# Nanobody mutations against a DUF1659 domain-containing protein

The target is a DUF1659 domain-containing protein from Bacillaceae.

Target sequence: MANQVLLDSQLRLMYEAGVDEKGETIFKSKNYNNVKITSTADELLQVAQAIASLQTQTLATVERNNSNQLLA

Starting nanobody, numbered sequentially along the chain: DVQLVESGGGLVQPGGSLRLSCVASGFPVSKHLVGWVRQAPGKGLEWVSEIYGSDVTFYADSVKGRFAISRDNAKNTLYLQMNRLKPEDTAVYYCARGEFPDNEFEYAGQGTQVTVSS

Backbone model:
């Protein structure tokens, strides 16, 4: 049975940054690297919301990107 | 009034350590996004580290594993422990509140100079 070990996390915030000539939403991302890997989703969402409150653009999505090691 | 006062900088040899302090007034560090940015001679601002909430921490790749951010909520003080210092860590270090595009500070102190030289 293989196991998975979390090595690193990145928090990614996607903001709405206007519309293009075709009327489709333009998105901008901001990435926060080397996140404390024991952080919970609730804690990271709270961080994302705190960061977003400092911006004028609408926060569309919050992502956690994980790097995992697979072990036997 | 929001104020941030940095201290603890100095001259240190490569491989050495320093601990920076930032005393905040006018707001509780426990309830805000706070961190460190630095500016090396002739360069723009570089984000270094940030802390929020239940000690959720973030680091730039350039300092991962060498620097440790922490805070003391009772003293309303933010810290940056810098180990295994390199000449490229030479910069003025600023304590900052908030997170801004392009690393413009909402609130920052005068900065504290860190010089890593043999």
């Amino acid at each position: 049975m293989a196991n998975q070990v979390l090595l690193d996390s990145q928090l990614r915030l996607m903001y709405e940054a206007g519309v293009d000539e075709k009327g489709e939403t333009i998105f901008k991302s901001k990435n926060y690297n080397n996140v404390k890997i024991t952080s919970t989703a609730d804690e990271l969402l709270q961080v994302a919301q705190a960061i977003a409150s400092l911006q004028t653009q609408t926060l569309a999505t919050v992502e956690r990107n994980n790097s995992n090691q697979l072990l036997a | 009034d929001v104020q941030l006062v940095e201290s603890g900088g100095g001259l240190v040899q490569p491989g050495g350590s320093l601990r920076l302090s930032c005393v905040a007034s006018g707001f509780p560090v426990s309830k805000h996004l706070v961190g460190w940015v630095r500016q090396a001679p002739g360069k723009g601002l570089e984000w270094v580290s940030e802390i929020y909430g239940s000690d959720v921490t973030f680091y730039a790749d350039s300092v991962k594993g060498r620097f440790a951010i922490s805070r003391d909520n009772a003293k309303n003080t933010l810290y940056l422990q810098m180990n295994r210092l390199k000449p490229e860590d030479t910069a003025v270090y600023y304590c900052a509140r908030g997170e801004f595009p392009d690393n413009e500070f909402e609130y920052a102190g005068q900065g504290t100079q860190v010089t890593v030289s043999s």

All structures and outcomes here are computed predictions, not measurements.

## CDR3 and the region around CDR2

What happens when the nanobody's CDR3 loop takes Pro101 to Leu and Glu104 to Arg?

The design ranks higher than the start and becomes the baseline. Neither original residue has a steady contact. Leu101 only grazes target Lys30, and Arg104 finds no partner. Removing proline may free the backbone, but neither mutation can be credited alone.

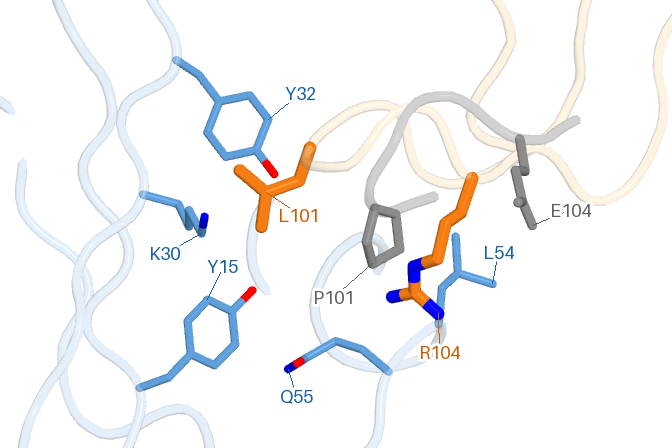
Pro101 to Leu and Glu104 to Arg near target Lys30 and Gln55, with old side chains gray, new ones orange and target residues blue. These views use one predicted model apiece and draw its polar contacts as dashes; some don't hold up in repeat predictions, and the text doesn't count them.

How does Tyr52 to Met, in CDR2, fare?

It ranks lower. Tyr52 rests against Gln46, Val47 and Ala50 on the target's helical surface, whereas the methionine design cannot be placed reliably. A flexible chain probably covers this patch less well than a broad ring.

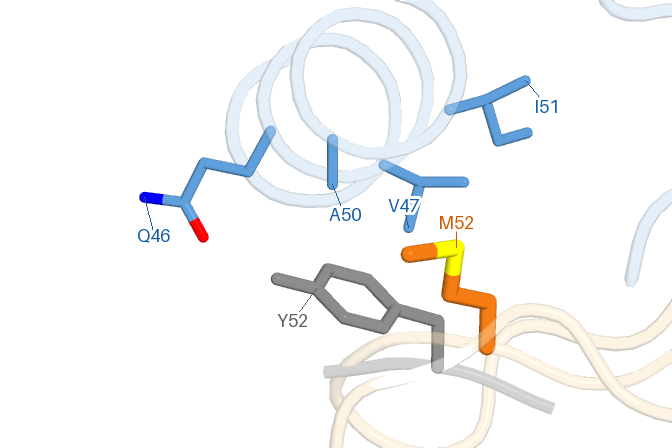
Tyr52 to Met beside target Gln46, Val47 and Ala50.

What follows from Tyr59 to Asn together with Asp102 to Ser?

This pair ranks far lower, and its binding pose is uncertain. In the baseline, Tyr59 hydrogen-bonds through its backbone to target Asn34, and Asp102 has no lasting contact. Asparagine could offer the same backbone bond, so the contacts alone do not explain the drop.

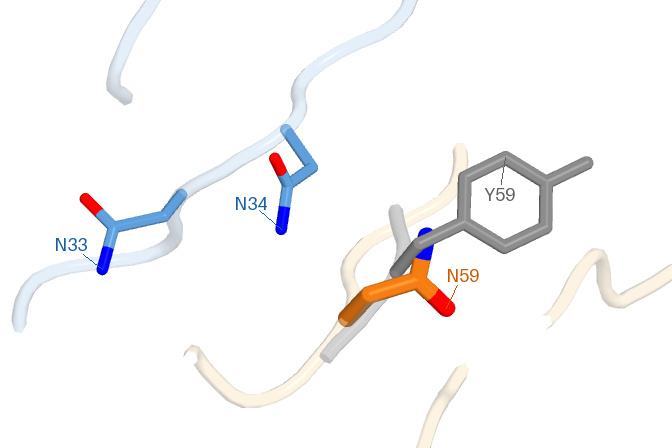
Tyr59 to Asn beside target Asn33 and Asn34.

How does a larger ring in CDR3, Phe100 to Trp, compare?

The design ranks lower. Phe100 has no steady partner in this baseline, while Trp100 gains a backbone hydrogen bond to target Lys30. The added bulk may disturb the loop by more than that bond repays.

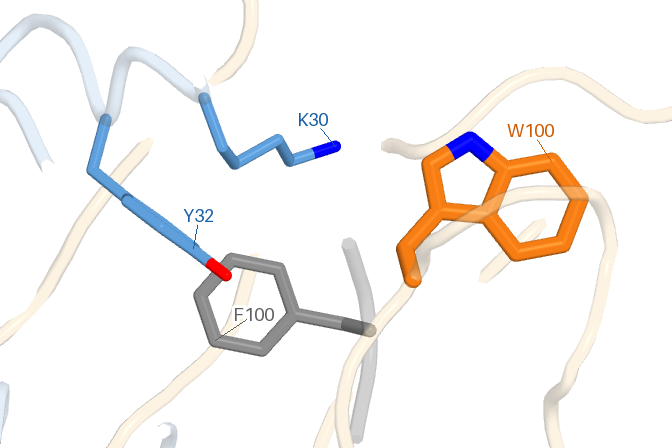
Phe100 to Trp near target Lys30 and Tyr32.

What about Tyr52 to Phe with Asp102 to Gln?

Together they rank far lower. Tyr52 had covered target Gln46, Val47 and Ala50, with Asp102 making no steady contact, and now no dependable complex emerges. The tyrosine hydroxyl may matter, or Asp102 may support its loop; this design cannot separate the two.

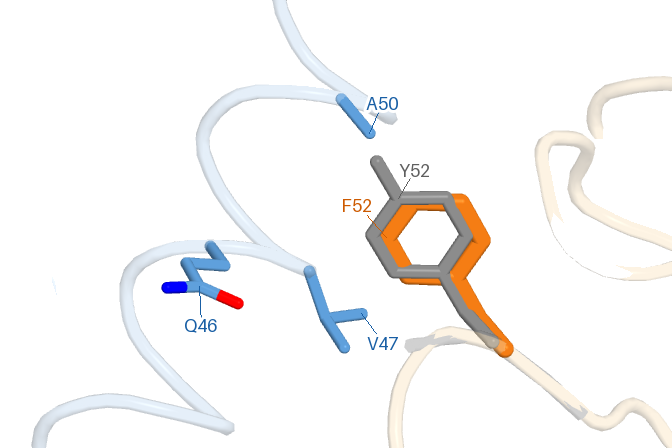
Tyr52 to Phe facing target Gln46, Val47 and Ala50.

Where do Leu101 to Lys and Glu106 to Asp leave the design?

It ranks far lower, with no settled pose. Previously Leu101 brushed target Lys30, and Glu106 had no regular partner. One lysine near another could cause repulsion, although the shorter acid at 106 may contribute.

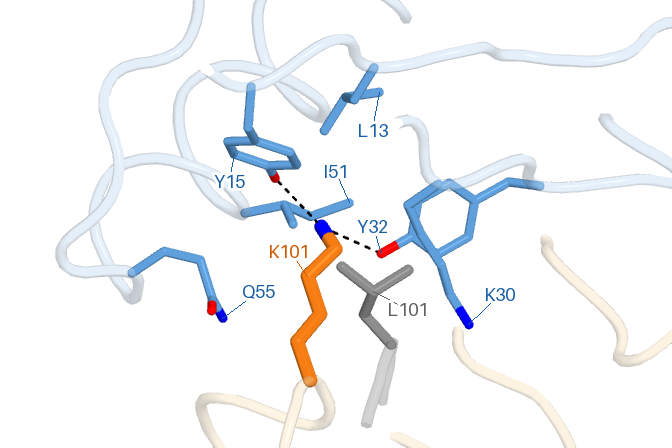
Leu101 to Lys near target Tyr15, Lys30 and Tyr32.

What does Arg104 to Met do on its own?

Methionine ranks lower. Neither side chain touches the target consistently, so contacts offer no explanation. An effect on overall charge or loop shape is possible, and Arg104 stays.

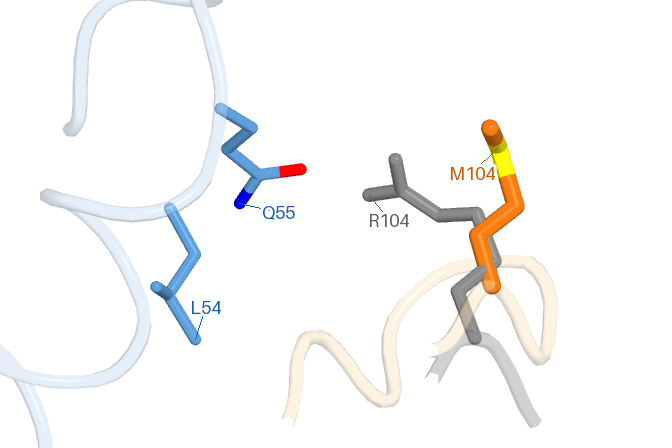
Arg104 to Met with target Leu54 and Gln55.

## CDR2 and its adjoining strand

How does the design respond to Phe58 to Met?

It ranks higher, and Met58 joins the baseline. Phe58 lay against target Leu11, Tyr32, Val35 and Val47. Methionine keeps all but Leu11, and binder Asp61 gains a hydrogen bond to target Asn33. A pliable hydrophobic chain may fill this pocket while letting its neighbours settle closer.

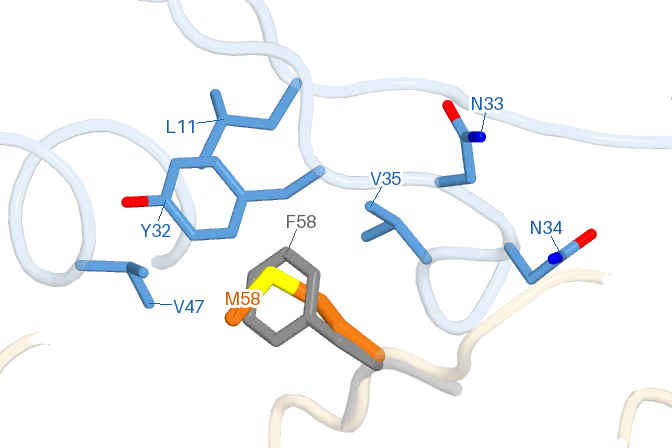
Phe58 to Met among target Leu11, Tyr32, Val35 and Val47.

What comes of Asp55 to Val combined with Met58 to Thr?

The combination ranks far lower and has no reliable placement. In the baseline, Asp55 makes a backbone hydrogen bond to target Lys36, and Met58 nestles among target Tyr32, Val35 and Val47. Threonine is plausibly too short and polar for that pocket, though valine could also strain the CDR2 turn.

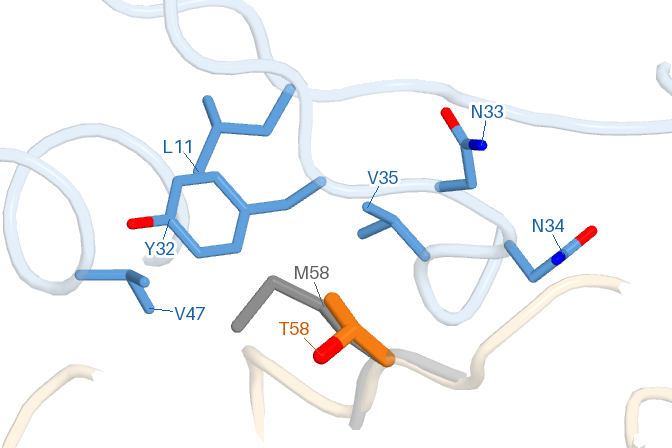
Met58 to Thr, overlaid on the earlier pose, near target Tyr32, Val35 and Val47.

How do Thr57 to Leu and Leu101 to Ile compare with the baseline?

They rank far lower. Leu57 retains the backbone pairing with target Lys36 and also leans on that residue, while position 101 shifts from target Tyr32 to Gln55. Binder Glu99 trades target Leu54 for Tyr32, and binder Asp55 and Val56 lose target Lys36 and Ser39, respectively. The interface appears to shift, and either mutation could be responsible.

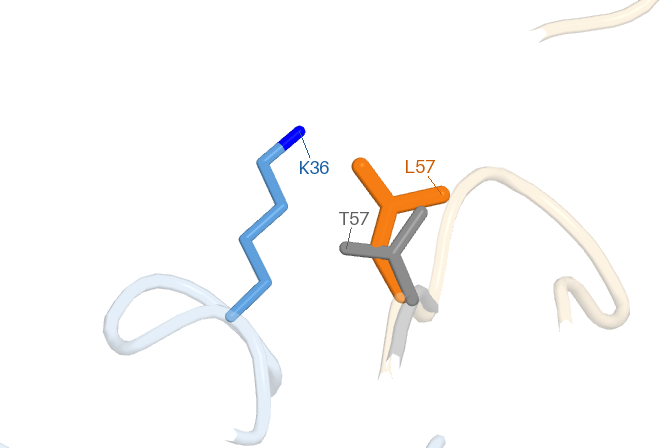
Thr57 to Leu beside target Lys36.

## Facing the target's helical surface

What results from Tyr52 to Leu plus Ser54 to Arg?

This design ranks far lower. Of target Gln46, Val47 and Ala50, Leu52 reaches only Val47, and Arg54 gives up serine's faint contact with target Glu43. Binder Val56 also loses target Ser39 and Glu43, and Met58 loses target Val47. The missing ring may loosen the whole patch, though arginine may share the blame.

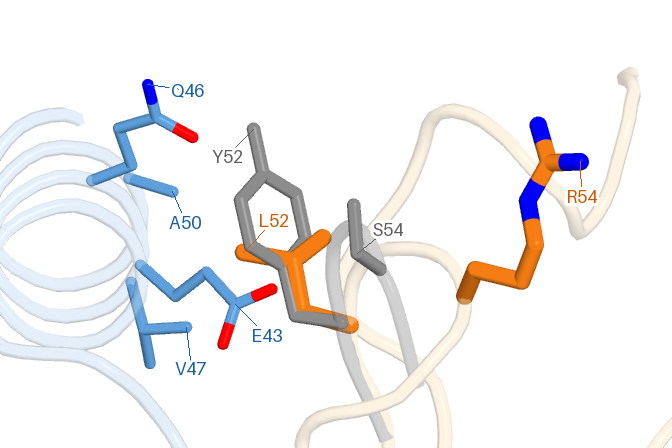
Tyr52 to Leu and Ser54 to Arg facing target Glu43, Gln46, Val47 and Ala50.

What if Leu33 to Glu, in CDR1, accompanies Leu101 to Asp?

The result ranks far lower, without a trustworthy pose. Leu33 had pressed against target Ala50 and Ile51, and Leu101 against target Tyr32. Burying acids on these largely nonpolar surfaces is likely to be costly, since charged groups must shed water to get there.

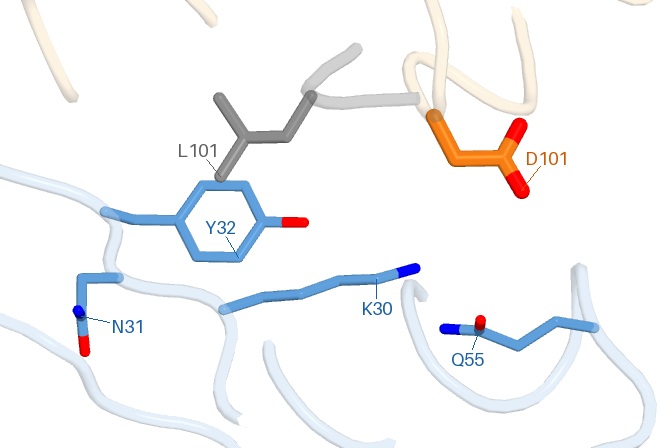
Leu101 to Asp, overlaid on the earlier pose, near target Lys30 and Tyr32.

How do Val56 to Arg and Glu106 to Ile turn out?

They rank far lower and leave the complex poorly defined. Val56 sits against target Ser39, Glu43 and Val47 in the baseline, while Glu106 just skims target Leu54. Despite the nearby acid, arginine may be too large for valine's space, though its effect is not isolated.

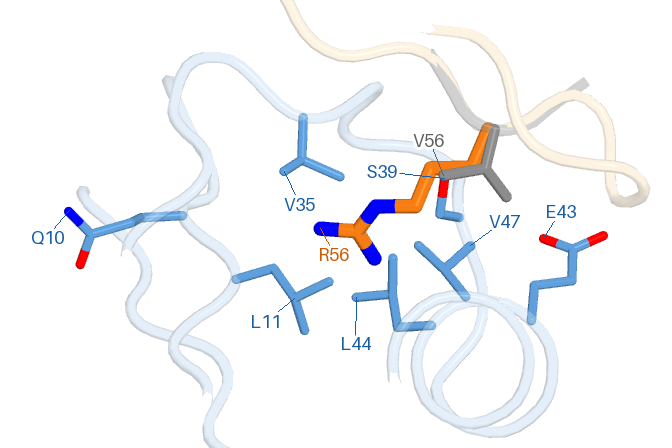
Val56 to Arg, overlaid on the earlier pose, among target Ser39, Glu43 and Val47.

Where does Leu33 to Arg alone rank?

Far lower, and the nanobody finds no convincing position. A long, charged chain replaces the leucine that met target Ala50 and Ile51. With nothing else changed, this supports a need for a nonpolar residue here.

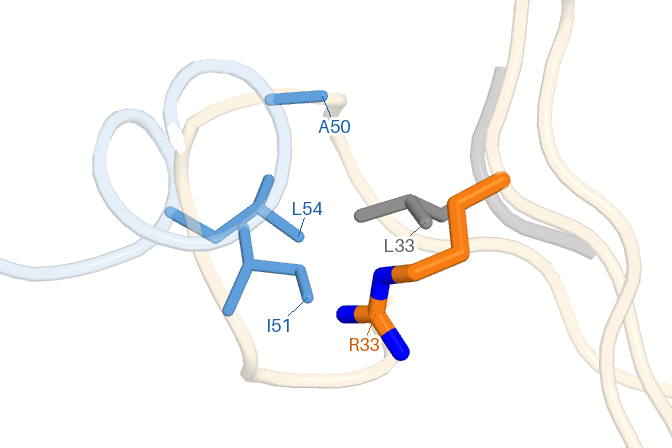
Leu33 to Arg, overlaid on the earlier pose, near target Ala50, Ile51 and Leu54.

## Along the CDR3 loop

What is the effect of Asn103 to Gly?

The design ranks higher, so Gly103 is carried forward. Neither residue contacts the target steadily, but the surroundings rearrange. Binder Trp47 now meets target Tyr32, and Phe100 meets target Leu54. Glu99 leaves target Ile51 and Leu54 and gains a backbone hydrogen bond to target Gln55, while Asp55 loses its bond to target Lys36. Glycine's backbone freedom probably lets the loop reseat.

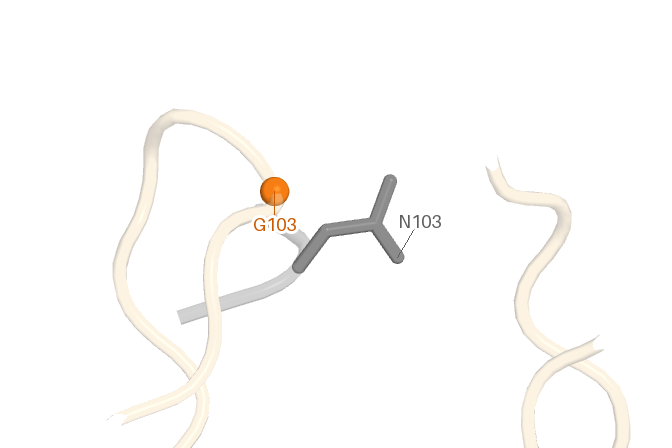
Asn103 to Gly, with no target residue close enough to draw.

How does Ser54 to Leu paired with Phe100 to Ser perform?

The pair ranks lower. Position 54 only grazes target Glu43 either way. Phe100 had rested on target Leu54, whereas Ser100 merely brushes target Gln55, making lost hydrophobic contact the likelier, though unproven, cause.

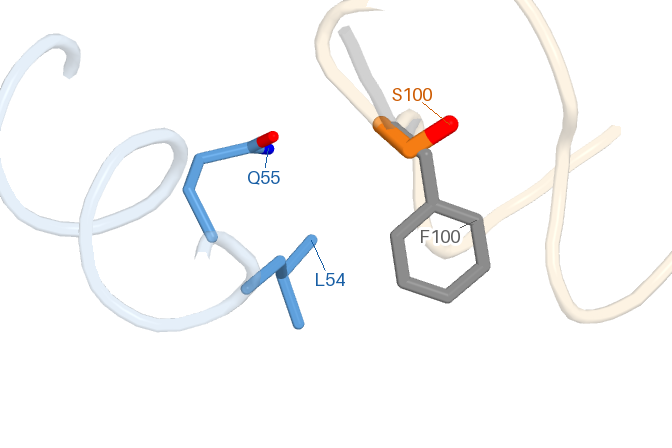
Phe100 to Ser near target Leu54 and Gln55.

What does Leu101 to Asn bring?

A lower rank. In this baseline, Leu101 lies against target Tyr15, Gln55 and Gln57, with a backbone hydrogen bond to Gln55. Asn101 hydrogen-bonds to target Lys30 and Gln55 instead. Binder Glu99 regains target Ile51 but loses its salt bridge to Lys30 and its bond to Gln55, and Trp47 leaves target Tyr32. The new polar contacts apparently do not cover these losses.

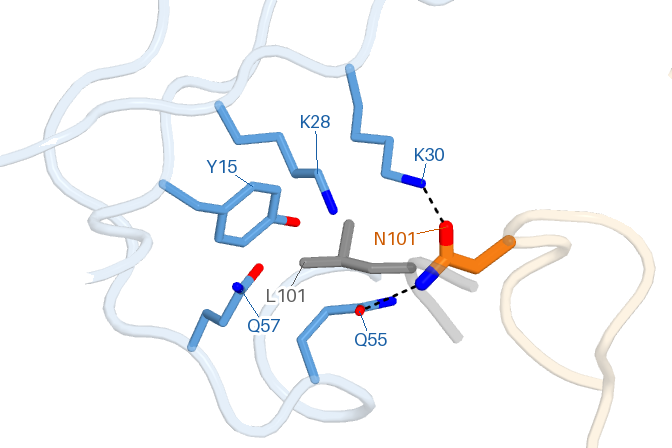
Leu101 to Asn among target Tyr15, Lys30, Gln55 and Gln57.

How does Leu101 to Arg compare?

Arginine ranks lower than the baseline. A hydrogen bond to target Gln57 replaces leucine's packing. Binder Glu99 returns to target Ile51 and Leu54, dropping its bond to Gln55, and Phe100 exchanges target Leu54 for a backbone bond to target Lys30. Leucine's shape seems to help hold the loop in place.

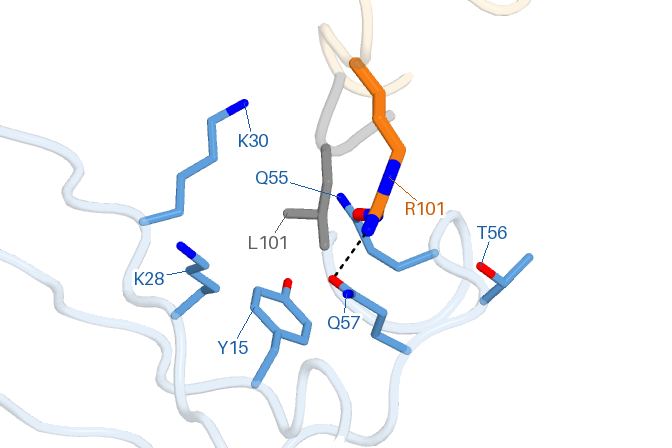
Leu101 to Arg near target Tyr15, Gln55 and Gln57.

What happens with Glu99 to Tyr?

The design ranks lower. Glu99 forms a salt bridge with target Lys30, a hydrogen bond to target Tyr32 and a backbone bond to target Gln55. Tyr99 simply leans on Tyr32, and binder Leu101 loses target Gln57. A neutral ring seems a poor substitute for this polar network.

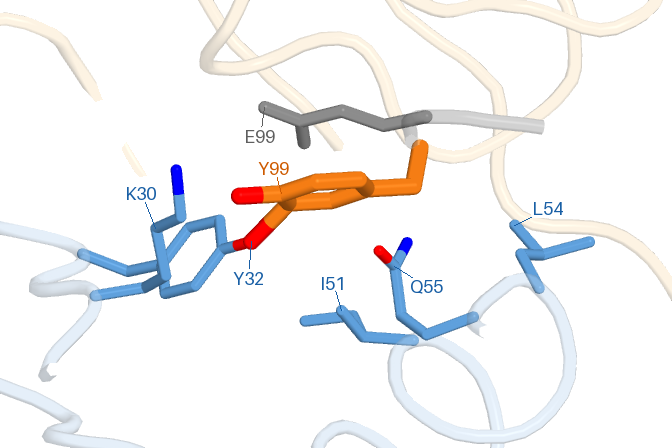
Glu99 to Tyr beside target Lys30, Tyr32 and Gln55.

## The whole interface

The best design combines Phe58 to Met, Pro101 to Leu, Asn103 to Gly and Glu104 to Arg. It ranks far higher than the start, and its interface is predicted with confidence.

Final sequence: DVQLVESGGGLVQPGGSLRLSCVASGFPVSKHLVGWVRQAPGKGLEWVSEIYGSDVTMYADSVKGRFAISRDNAKNTLYLQMNRLKPEDTAVYYCARGEFLDGRFEYAGQGTQVTVSS

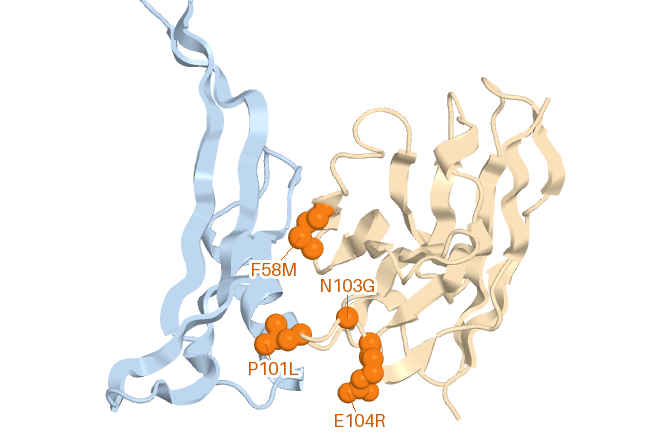
The final complex, with the target pale blue, the nanobody pale orange and side chains that differ from the start as orange spheres.

The predictions favor a binder that covers the target's helical surface with closely fitting, largely nonpolar side chains: Leu33 on target Ile51, Tyr52 across target Gln46, Val47 and Ala50, and compact Val56 by target Ser39 and Glu43. Flexible Met58 suits the pocket of target Tyr32, Val35 and Val47. Alongside, the backbones of binder Thr57 and Tyr59 pair with target Lys36 and Asn33, while polar Asp61 and Lys64 bond to target Asn34.

In CDR3, they favor an acid at 99 for target Lys30, phenylalanine at 100 for target Leu54, and leucine at 101 for target Tyr15, Gln55 and Gln57. Gly103 and Arg104 are preferred despite lacking steady contacts.

They disfavor charge at binder position 33, replacement of Tyr52, a larger ring at 100, and polar or charged residues at 101, even those that add hydrogen bonds. Paired mutations also suggest, less firmly, avoiding a bulky charged residue at 56, a short polar one at 58, and changes to Asp102.